# What does an arsenate reductase ask of an antibody?

A single cysteine, sharing its pocket with several arginines, is the most distinctive feature of this site. It belongs to an arsenate reductase of the glutaredoxin type from Gammaproteobacteria, an enzyme that uses such a cysteine to reduce arsenate to arsenite. What must an antibody offer to settle there?

Target, arsenate reductase: MWTIYYNGDCSKSRAAREFLISNGIEFTTVNYLEGMLTADDIQALYTLIGGDLDAMVRTGEDEFKVIEGSWHSLSAPEKFIFIAENPRVLQRPIVSNGKKAVIARPTADLIAALID

The cysteine is Cys10, and the arginines are Arg58, Arg92 and Arg105. Lys12 adds more positive charge, while Pro106, Thr107 and Asp109 offer a different surface alongside.

What does the binder bring at the outset? It is an antibody Fv, with a heavy chain (HC) and a light chain (LC), each numbered sequentially along the sequence shown.

Starting design: VH: QVQLPESGPRLVKPSETLSLTCSVSGESISNDKFDWTWIRQHPGKGLEWIGNIDVSGDADYSPSLKTRLTISIDTSKNQFYLRLNSATAADTAVYYCARLWLGSGGPKPGIIAFDVWGQGTTVTVSS VL: DIVMTQSPLSLPVTPGEPASISCRSSQSLEFAKGYSALDWYLQKPGQSPQLLIYLASNRASGVPDRFSGSGSGTYFTLKISRVEAEDVGVYYCMQALQLPLTFGQGTKVEIK

Folding the sequences together gives this model.
């Protein structure tokens, strides 16, 4: 089942959604800023992306700047919790086909990697 | 004809902020088909991607620089900017701005490449 | 990070002869069937880089047809069928599959 982790104010998120529609792909939308992702959900995304947690954070967000000096000393579980509690720091959009996920940046064309 | 001249101080003292401007001419910077990019080249070395920014001000940064780096955009001036805090001698380089095509957005892949580059500006970080 | 490795790093050539440059990526750059996110750029002496090839094999506008790109997955080749004096400079491959965008080390092509 395809899923998009979506922020409607983000042009990259909108482009990713249009990519899925234009390719006739059925998908579920997760509006992740509504506080619906748990630390376990973040860990699942980390695994689907291939284990690059630093790629999953937006270091320019105010919430990240609070923890910036200690970020690299946190364990992976502690990082998952931080992202779940501060969803604005999650890099977006993320698109998953249930087996793999991609961060669709700089372009939505990269979502094609999930199509068999 | 699109041009991307870079401007800013050529000499920066260590610990100070390196600040550059890219002025986009020949088209509007307000275009969803492109990201606006900074790339640098150290003396005698290859090319290093620094970061992108889109028209909405959403930026992506190189992991090696992200704690010191800010890229911003002003669509009313048709410009985007580089700010690199706490400069060191290792930041001495030629700095380029570039336009990144973002593909087609459709089922047939399009261009994903830097098709227009500025002329480059040399920045030296020295006492 | 995807590491891009070019070979050779220095390539002396005689005008009129063919030249070939290879680029390897640390992981596959294929993002759709038959499409790899691989660009080639040329930086002529004293100039900014210019796009030569996108999607591994497509010539950019205005690029002479003596330039051709090929390859897929993790191995790519740029060929110049008959080198001209204006082709000297440093050639870079770049992957556009994921951030950070990364370049090869460059191949310096010089007239012998």
């Amino acid at each position: 089942m395809w899923t998009i982790y979506y922020n409607g104010d983000c042009s990259k998120s909108r482009a990713a959604r249009e990519f899925l529609i234009s390719n006739g792909i059925e998908f579920t939308t997760v509006n992740y800023l509504e506080g619906m992702l748990t630390a376990d959900d973040i860990q699942a995304l980390y695994t689907l992306i291939g284990g690059d947690l630093d790629a999953m954070v937006r270091t320019g967000e105010d919430e990240f700047k609070v923890i910036e000096g200690s970020w690299h000393s946190l364990s992976a579980p502690e990082k998952f919790i931080f992202i779940a509690e501060n969803p604005r720091v999650l890099q977006r959009p993320i698109v998953s086909n249930g087996k793999k996920a991609v961060i669709a940046r700089p372009t939505a064309d990269l979502i094609a990697a999930l199509i068999d | 004809q699109v041009q991307l001249p870079e401007s800013g101080p050529r000499l920066v003292k260590p610990s100070e902020t390196l600040s550059l401007t890219c002025s986009v001419s020949g088209e509007s910077i307000s275009n969803d088909k492109f990201d606006w990019t900074w790339i640098r080249q150290h003396p005698g070395k290859g090319l290093e991607w620094i970061g992108n920014i889109d028209v909405s001000g959403d930026a992506d940064y190189s992991p090696s620089l992200k704690t010191r780096l800010t890229i911003s955009i002003d669509t009313s001036k048709n410009q985007f900017y580089l700010r690199l805090n706490s400069a060191t001698a290792a930041d001495t380089a030629v700095y380029y701005c570039a336009r990144l095509w973002l593909g087609s957005g459709g089922p047939k892949p399009g261009i994903i490449a830097f098709d227009v580059w500025g002329q480059g500006t040399t920045v030296t970080v020295s006492s | 990070d995807i590491v891009m490795t070019q070979s050779p790093l220095s390539l002396p050539v005689t005008p009129g002869e063919p030249a070939s440059i290879s680029c390897r990526s640390s992981q596959s750059l294929e993002f759709a069937k038959g499409y790899s996110a691989l660009d080639w750029y040329l930086q002529k002496p004293g100039q900014s880089p210019q796009l030569l090839i996108y999607l591994a094999s497509n010539r950019a506008s205005g690029v002479p047809d003596r330039f051709s790109g090929s390859g897929s997955g993790t191995y790519f080749t740029l060929k110049i069928s008959r080198v001209e004096a204006e082709d000297v400079g440093v050639y870079y491959c770049m992957q556009a599959l994921q951030l950070p965008l990364t370049f090869g080390q460059g191949t310096k092509v010089e007239i012998k």

In its modelled complex, HC Asp58 forms salt bridges with all three arginines, HC Asp60 with Arg105, and HC Asp35 with Lys12. HC Leu100, HC Leu102 and LC Leu99 rest against Pro106, and the backbone of the HC CDR3 loop hydrogen-bonds to Thr107 and Asp109.

How is each effect known? Only by computation: a structure prediction model scores the interface, and every effect reported here rests on that score. The structures are modelled too, and nothing has been measured. Each candidate is compared with the parent, the best design so far.

## LC L99R

Classify the effect of LC L99R, in CDR3, on predicted binding to the target: increased, decreased or unchanged?

Decreased, by a plain margin, so the starting design remains the parent. The parent's Leu99 lies against the target's Pro106. Arg99 gives that up and hydrogen-bonds to the backbone of Ala55 instead, but it also sits close to Arg105. Repulsion between two positive charges is a likely reason for the loss.

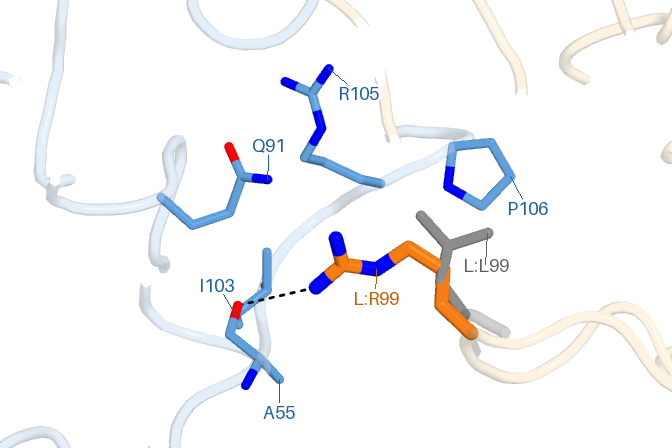
LC L99R, with the old side chain in gray, the new one in orange and target residues Ala55, Gln91, Ile103, Arg105 and Pro106 in blue. Here and below, any dashes link polar atoms that lie close in one sampled model; the text follows the consensus of the predictions, so the two can differ.

## HC L102F/G110L

How does HC L102F/G110L, a pair of substitutions in CDR3, change affinity for the target?

It probably lowers it, and by a lot; the parent stays. Leu102 touches Pro106 and its backbone hydrogen-bonds to Thr107, whereas Phe102 only grazes Thr107. Leu110 gains a backbone hydrogen bond to Asp109, but those from HC Ser104 and HC Gly105 to the same residue disappear. The added bulk may disturb the loop, though the pair cannot be split into separate effects.

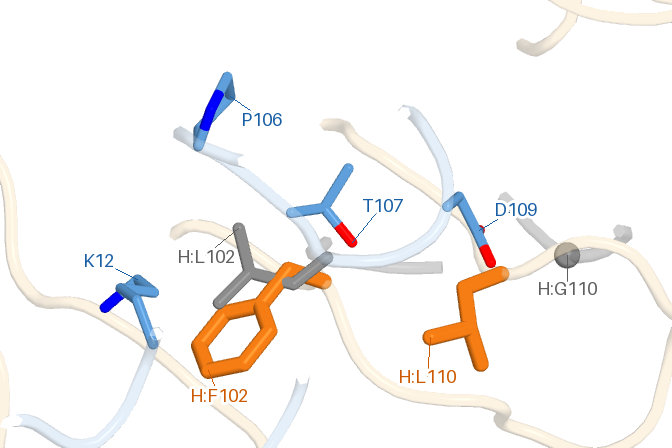
HC L102F/G110L, with target residues Lys12, Pro106, Thr107 and Asp109.

## HC D54N/G105I

Is the HC D54N/G105I candidate, altered in CDR2 and CDR3, predicted to be worse at binding the target than the parent?

Yes, it is much worse, and the parent is kept. Asn54 still hydrogen-bonds to Ser11, as Asp54 does. Ile105, however, has no lasting contact, while Gly105 offers a backbone hydrogen bond to Asp109. The backbone bonds from HC Leu102 to Thr107 and from HC Ser104 to Asp109 go as well. A bulky side chain in place of glycine may upset this loop, but the loss of charge at 54 could also contribute.

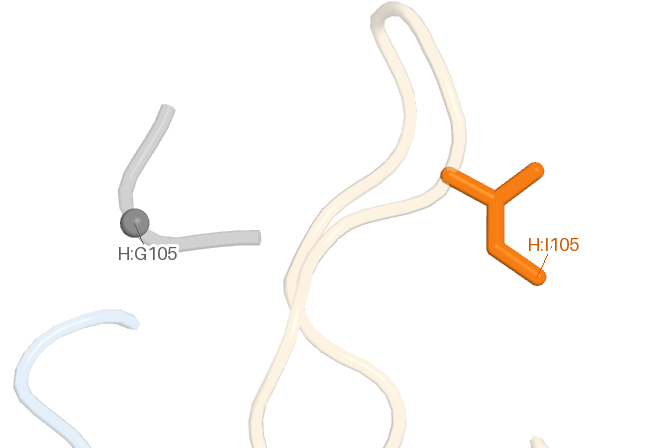
HC G105I from this pair, with the old binder laid onto the new pose; no target residue is close enough to be drawn.

## HC D58Q/L102H

Would HC D58Q/L102H, one substitution in CDR2 and one in CDR3, help or hurt the predicted interaction with the target?

Hurt, severely; the parent is unchanged. Asp58 is the acid that bridges Arg58, Arg92 and Arg105, and Leu102 covers Pro106 while its backbone bonds to Thr107. Neither Gln58 nor His102 is placed with confidence in the model, so their new contacts cannot be read. Glutamine is neutral, so it cannot replace the salt bridges, which probably matters here. How much His102 adds to the damage is unknown.

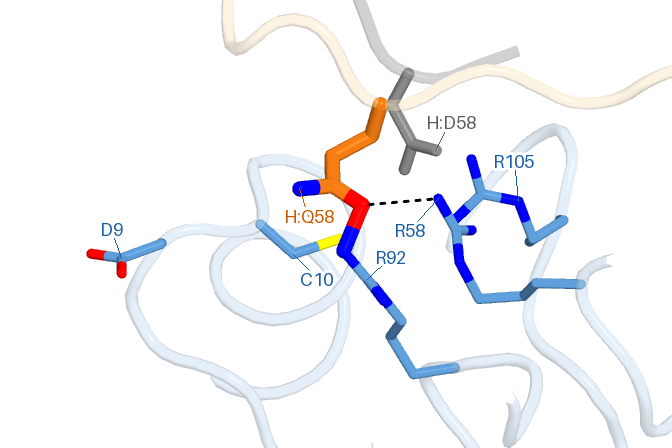
HC D58Q from this pair, with target residues Asp9, Cys10, Arg58, Arg92 and Arg105.

## HC L102F/G106R

Is the HC L102F/G106R candidate, with both substitutions in CDR3, predicted to strengthen or weaken binding to the target?

It is predicted to weaken it greatly, so the parent stays in place. Phe102 now lies against Lys12, and Leu102's contacts with Pro106 and Thr107 are gone. Gly106 merely brushes Phe19, Ser22, Asn23 and Asp109; Arg106 settles on Ser22. HC Ser104 also loses its backbone hydrogen bond to Asp109. Large side chains may force this loop to shift, but the two changes are not separated.

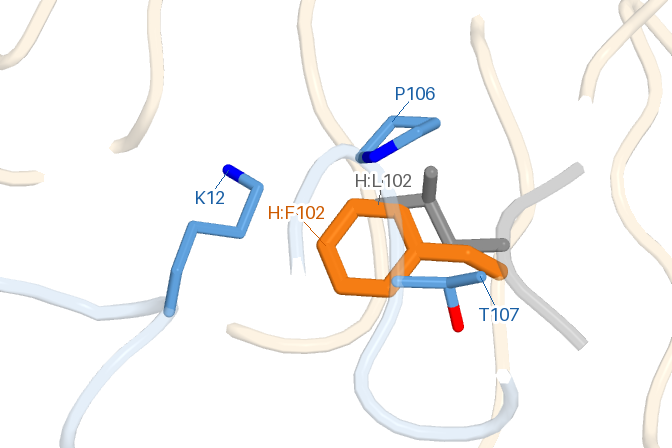
HC L102F from this pair, with target residues Lys12, Pro106 and Thr107.

## HC A59T/P107L

Does the HC A59T/P107L candidate, changed in CDR2 and CDR3, still hold onto the target as well as before?

Yes, and even better, by prediction; it becomes the new parent. Ala59 has no lasting contact, while the backbone of Thr59 hydrogen-bonds to Arg58. Pro107 only skims Asn23, whereas Leu107 lies against Phe19, Asn23 and Ile115. Leucine's greasy side chain plausibly suits Phe19 and Ile115, but the gain belongs to the pair, and neither change can claim it alone.

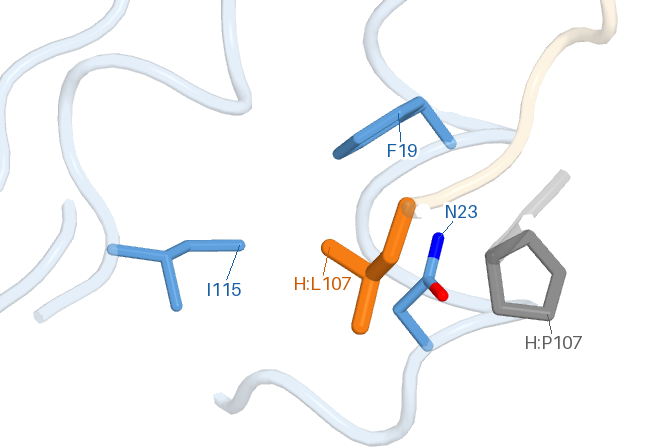
HC P107L from this pair, with target residues Phe19, Asn23 and Ile115.

## HC L107H with LC F31L

Classify the effect of HC L107H, in CDR3, together with LC F31L, in CDR1, on predicted binding: increased, decreased or unchanged?

Decreased, by a large margin; the parent keeps Leu107 and Phe31. His107 moves to Ser22, touching it and hydrogen-bonding to its backbone, and leaves Phe19, Asn23 and Ile115. LC Phe31 rests on Asp109 and Leu110 and shares a backbone-to-backbone bond with Ala113; Leu31 only grazes Asp109. Backbone bonds from HC Leu102, Ser104 and Gly105 vanish too. Less hydrophobic and aromatic contact may explain the drop, with the shares of the two chains unresolved.

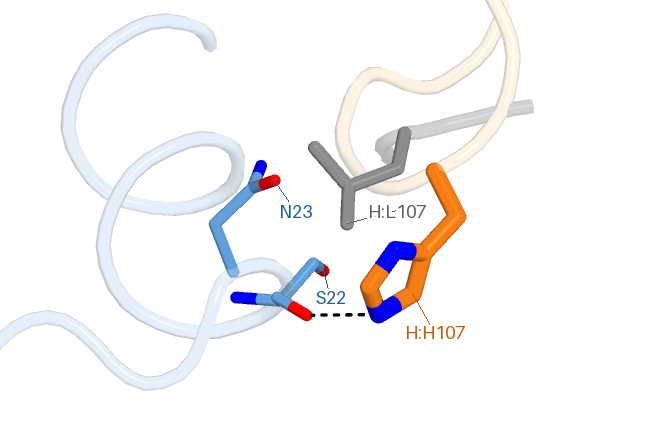
HC L107H from this pair, with the old binder laid onto the new pose and target residues Ser22 and Asn23.

## HC L100F

How does HC L100F, in CDR3, change affinity for the target?

It probably raises it, plainly, and the candidate becomes the new parent. Leu100 and Phe100 both lie against Pro106, so the contact is kept with a larger, aromatic side chain, which may cover the proline better. Elsewhere, HC Asp60 gains a salt bridge with Lys12, HC Ser56 meets Asp9 and HC Asp58 meets Cys10. There are costs: HC Leu102 leaves Pro106, HC Gly105 drops its bond to Asp109, and HC Leu107 moves off Phe19.

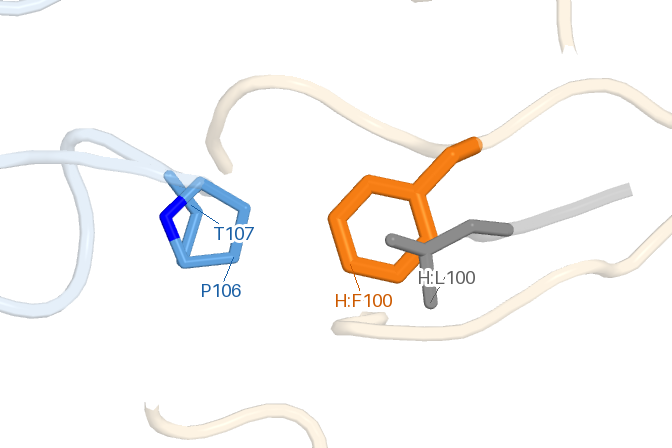
HC L100F, with target residues Pro106 and Thr107.

## HC L107P

Is the HC L107P candidate, which puts back the starting design's CDR3 residue, predicted to be worse at binding the target than the parent?

No, it is about equivalent, and the parent is retained with Leu107. In this parent, Leu107 touches only Asn23. Pro107 touches Ser22 and Asn23, and its backbone hydrogen-bonds to Asn23. HC Gly106 gains a backbone bond to Ser22 and LC Leu99 returns to Pro106, while HC Asp58 leaves Cys10. With Phe19 already out of reach, leucine may have little hydrophobic advantage left to lose.

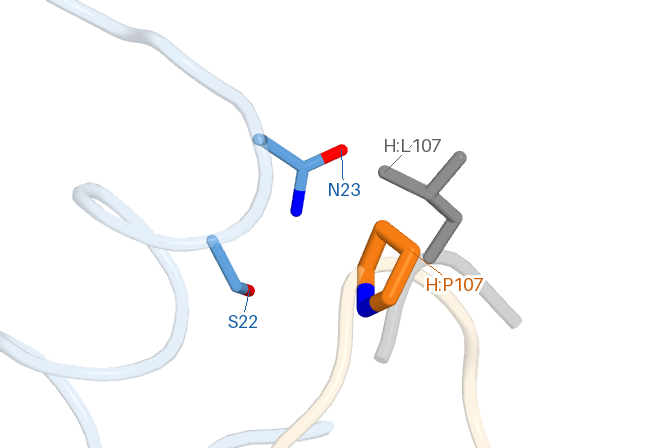
HC L107P, with target residues Ser22 and Asn23.

## HC D54H

Would HC D54H, in CDR2, help or hurt the predicted interaction with the target?

Hurt, plainly, so Asp54 stays in the parent. Asp54 touches Ser11 and hydrogen-bonds to it, including to its backbone. His54 keeps the touch but loses the bonds. Salt bridges from HC Asp32 to Arg14 and from HC Asp58 to Arg58 also go, despite new contacts from HC Asp58 to Ser11, HC Gly105 to Asp109 and HC Leu107 to Phe19. Giving up an acid in such a positively charged region is a probable reason.

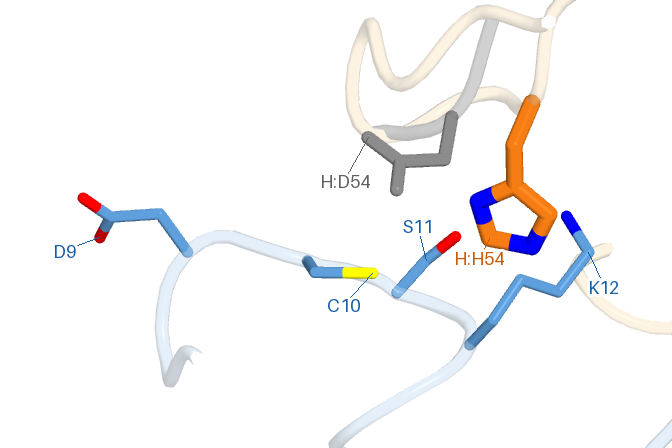
HC D54H, with target residues Asp9, Cys10, Ser11 and Lys12.

## HC D58P

Is the HC D58P candidate, altered in CDR2, predicted to strengthen or weaken binding to the target?

It is predicted to weaken it greatly; the parent holds. Asp58 lies against Cys10 and forms salt bridges with Arg58, Arg92 and Arg105. Pro58 just skims Asp9 and Arg92. Proline carries no charge to answer the arginines, the likeliest cause of the loss. This substitution stands alone, so the drop can be assigned to position 58.

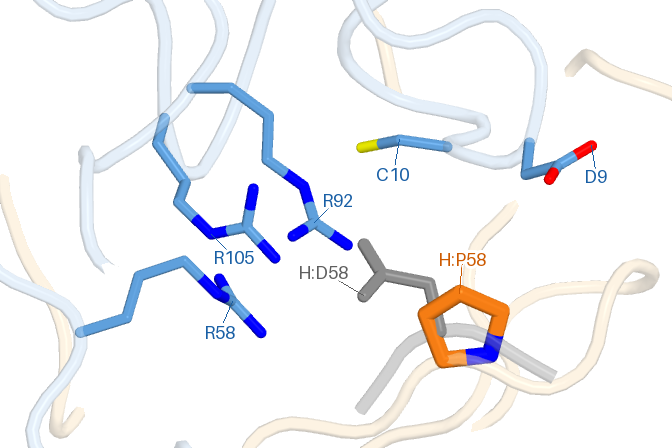
HC D58P, with target residues Asp9, Cys10, Arg58, Arg92 and Arg105.

## HC P109G

Does the HC P109G candidate, changed in CDR3, still hold onto the target as well as before?

No, the prediction is that it holds on far less well, and the parent is unchanged. The binder's Pro109 covers the target's Asp109 and Ala112; Gly109 has no lasting contact. HC Ile112 also leaves Asp109, and a regained backbone bond from HC Gly105 to that residue does not compensate. Glycine has no side chain to fill the space and makes a loop more flexible, so either effect could contribute.

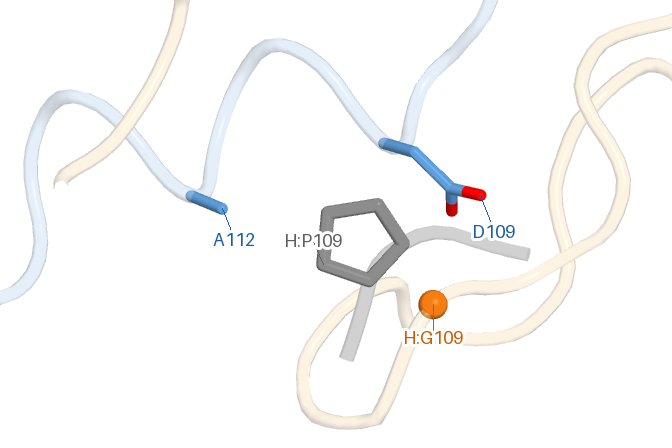
HC P109G, with target residues Asp109 and Ala112.

## HC D60E with LC A32S

Classify the effect of HC D60E, in CDR2, together with LC A32S, in CDR1, on predicted binding: increased, decreased or unchanged?

Decreased, plainly, so neither substitution is carried forward. Asp60 bridges Lys12, Arg58 and Arg105; Glu60 keeps Lys12 and Arg105 but loses Arg58. LC Ser32 still touches Ala112, as Ala32 does, and adds a hydrogen bond to Asp116. Meanwhile HC Asp58 leaves Cys10, HC Thr59 loses its bond to Arg58 and LC Leu99 leaves Arg105. The charge at 60 is the same, so glutamate's extra length may be the trouble, though the LC change clouds the reading.

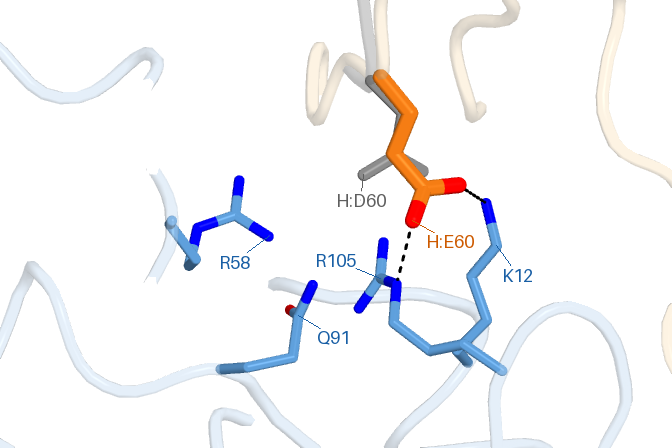
HC D60E from this pair, with target residues Lys12, Arg58, Gln91 and Arg105.

## LC F31G

How does LC F31G, in CDR1, change affinity for the target?

It probably lowers it, and strongly; the parent keeps Phe31. Phe31 rests against Leu110, while Gly31 has no lasting contact. LC Leu99 picks up Pro106, but HC Asp32 and HC Ser56 lose Arg14, and HC Asp58 loses Cys10. Removing a large aromatic side chain probably leaves a hydrophobic patch uncovered.

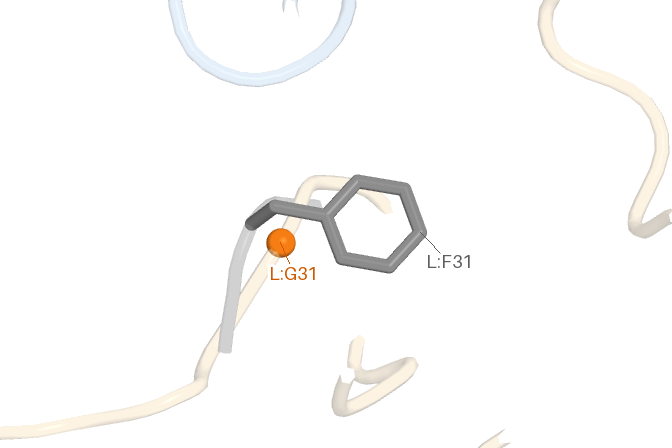
LC F31G, with the old binder laid onto the new pose; no target residue is close enough to be drawn.

## HC G103P/S104T

Is the HC G103P/S104T candidate, with neighboring substitutions in CDR3, predicted to be worse at binding the target than the parent?

Yes, far worse, and the parent stands. Pro103 gains contact with Thr107, Ala108 and Asp109, where Gly103 only brushes the first and last. But Ser104's hydrogen bonds to Asp109 are lost, and Thr104 merely grazes Glu18 and Ser22. HC Leu102 also drops its contact with Ser11 and its backbone bonds to Thr107 and Ala108, outweighing new contacts from HC Lys66 and LC Phe31. Proline's rigidity may disturb the loop, but the two changes are not separated.

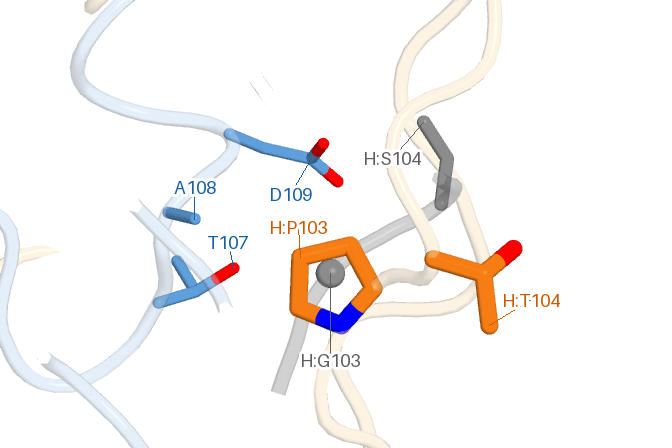
HC G103P/S104T, with target residues Thr107, Ala108 and Asp109.

## Which design comes out best?

The best is the parent built from HC A59T/P107L and then HC L100F, predicted to be far better than the starting design.

Best design: VH: QVQLPESGPRLVKPSETLSLTCSVSGESISNDKFDWTWIRQHPGKGLEWIGNIDVSGDTDYSPSLKTRLTISIDTSKNQFYLRLNSATAADTAVYYCARFWLGSGGLKPGIIAFDVWGQGTTVTVSS VL: DIVMTQSPLSLPVTPGEPASISCRSSQSLEFAKGYSALDWYLQKPGQSPQLLIYLASNRASGVPDRFSGSGSGTYFTLKISRVEAEDVGVYYCMQALQLPLTFGQGTKVEIK

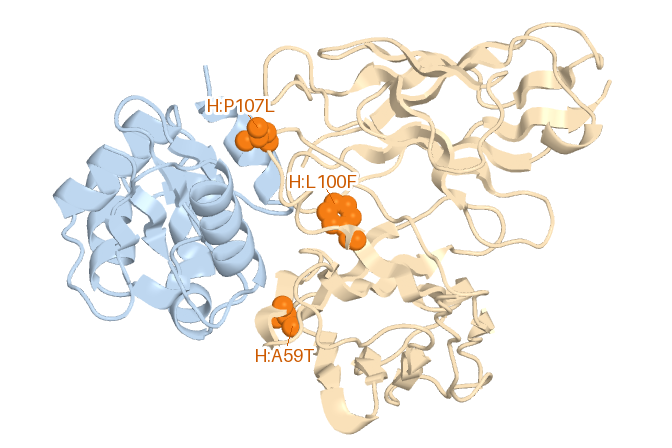
The whole complex, with the target in pale blue, the binder in pale orange and the side chains that differ from the start as orange spheres.

## What does this target want from a binder?

Above all, the predictions favor acids facing its positive charge. HC Asp58 is the clearest case: proline alone is far worse, and glutamine fares badly too, though in company. HC Asp54 is better than histidine; asparagine was seen only beside another change. At HC 60, aspartate looks preferable to glutamate, with the doubt of a paired substitution. HC Asp35 and HC Asp32 also bridge Lys12 and Arg14, but were never varied.

Where does it want hydrophobic surface? At HC 100, phenylalanine is favored over leucine against Pro106. LC Phe31 should stay large and aromatic: glycine alone is far worse, and leucine did poorly in a pair. HC Pro109 earns its place over glycine, and LC 99 prefers leucine to arginine.

What about the rest of HC CDR3? Its backbone bonds to Thr107, Ala108 and Asp109 appear worth protecting. Leu102 is best left alone, as are the small residues from 103 to 106, although every change there came with another. Position 107 accepts leucine or proline about equally in the best design, while histidine is doubtful. Thr59 is kept, but its own contribution is unproven.

And what should be avoided? The predictions speak against positive charge beside Arg105, against neutral replacements for HC Asp58, and, more tentatively, against bulk or rigidity in the glycine-rich stretch of HC CDR3.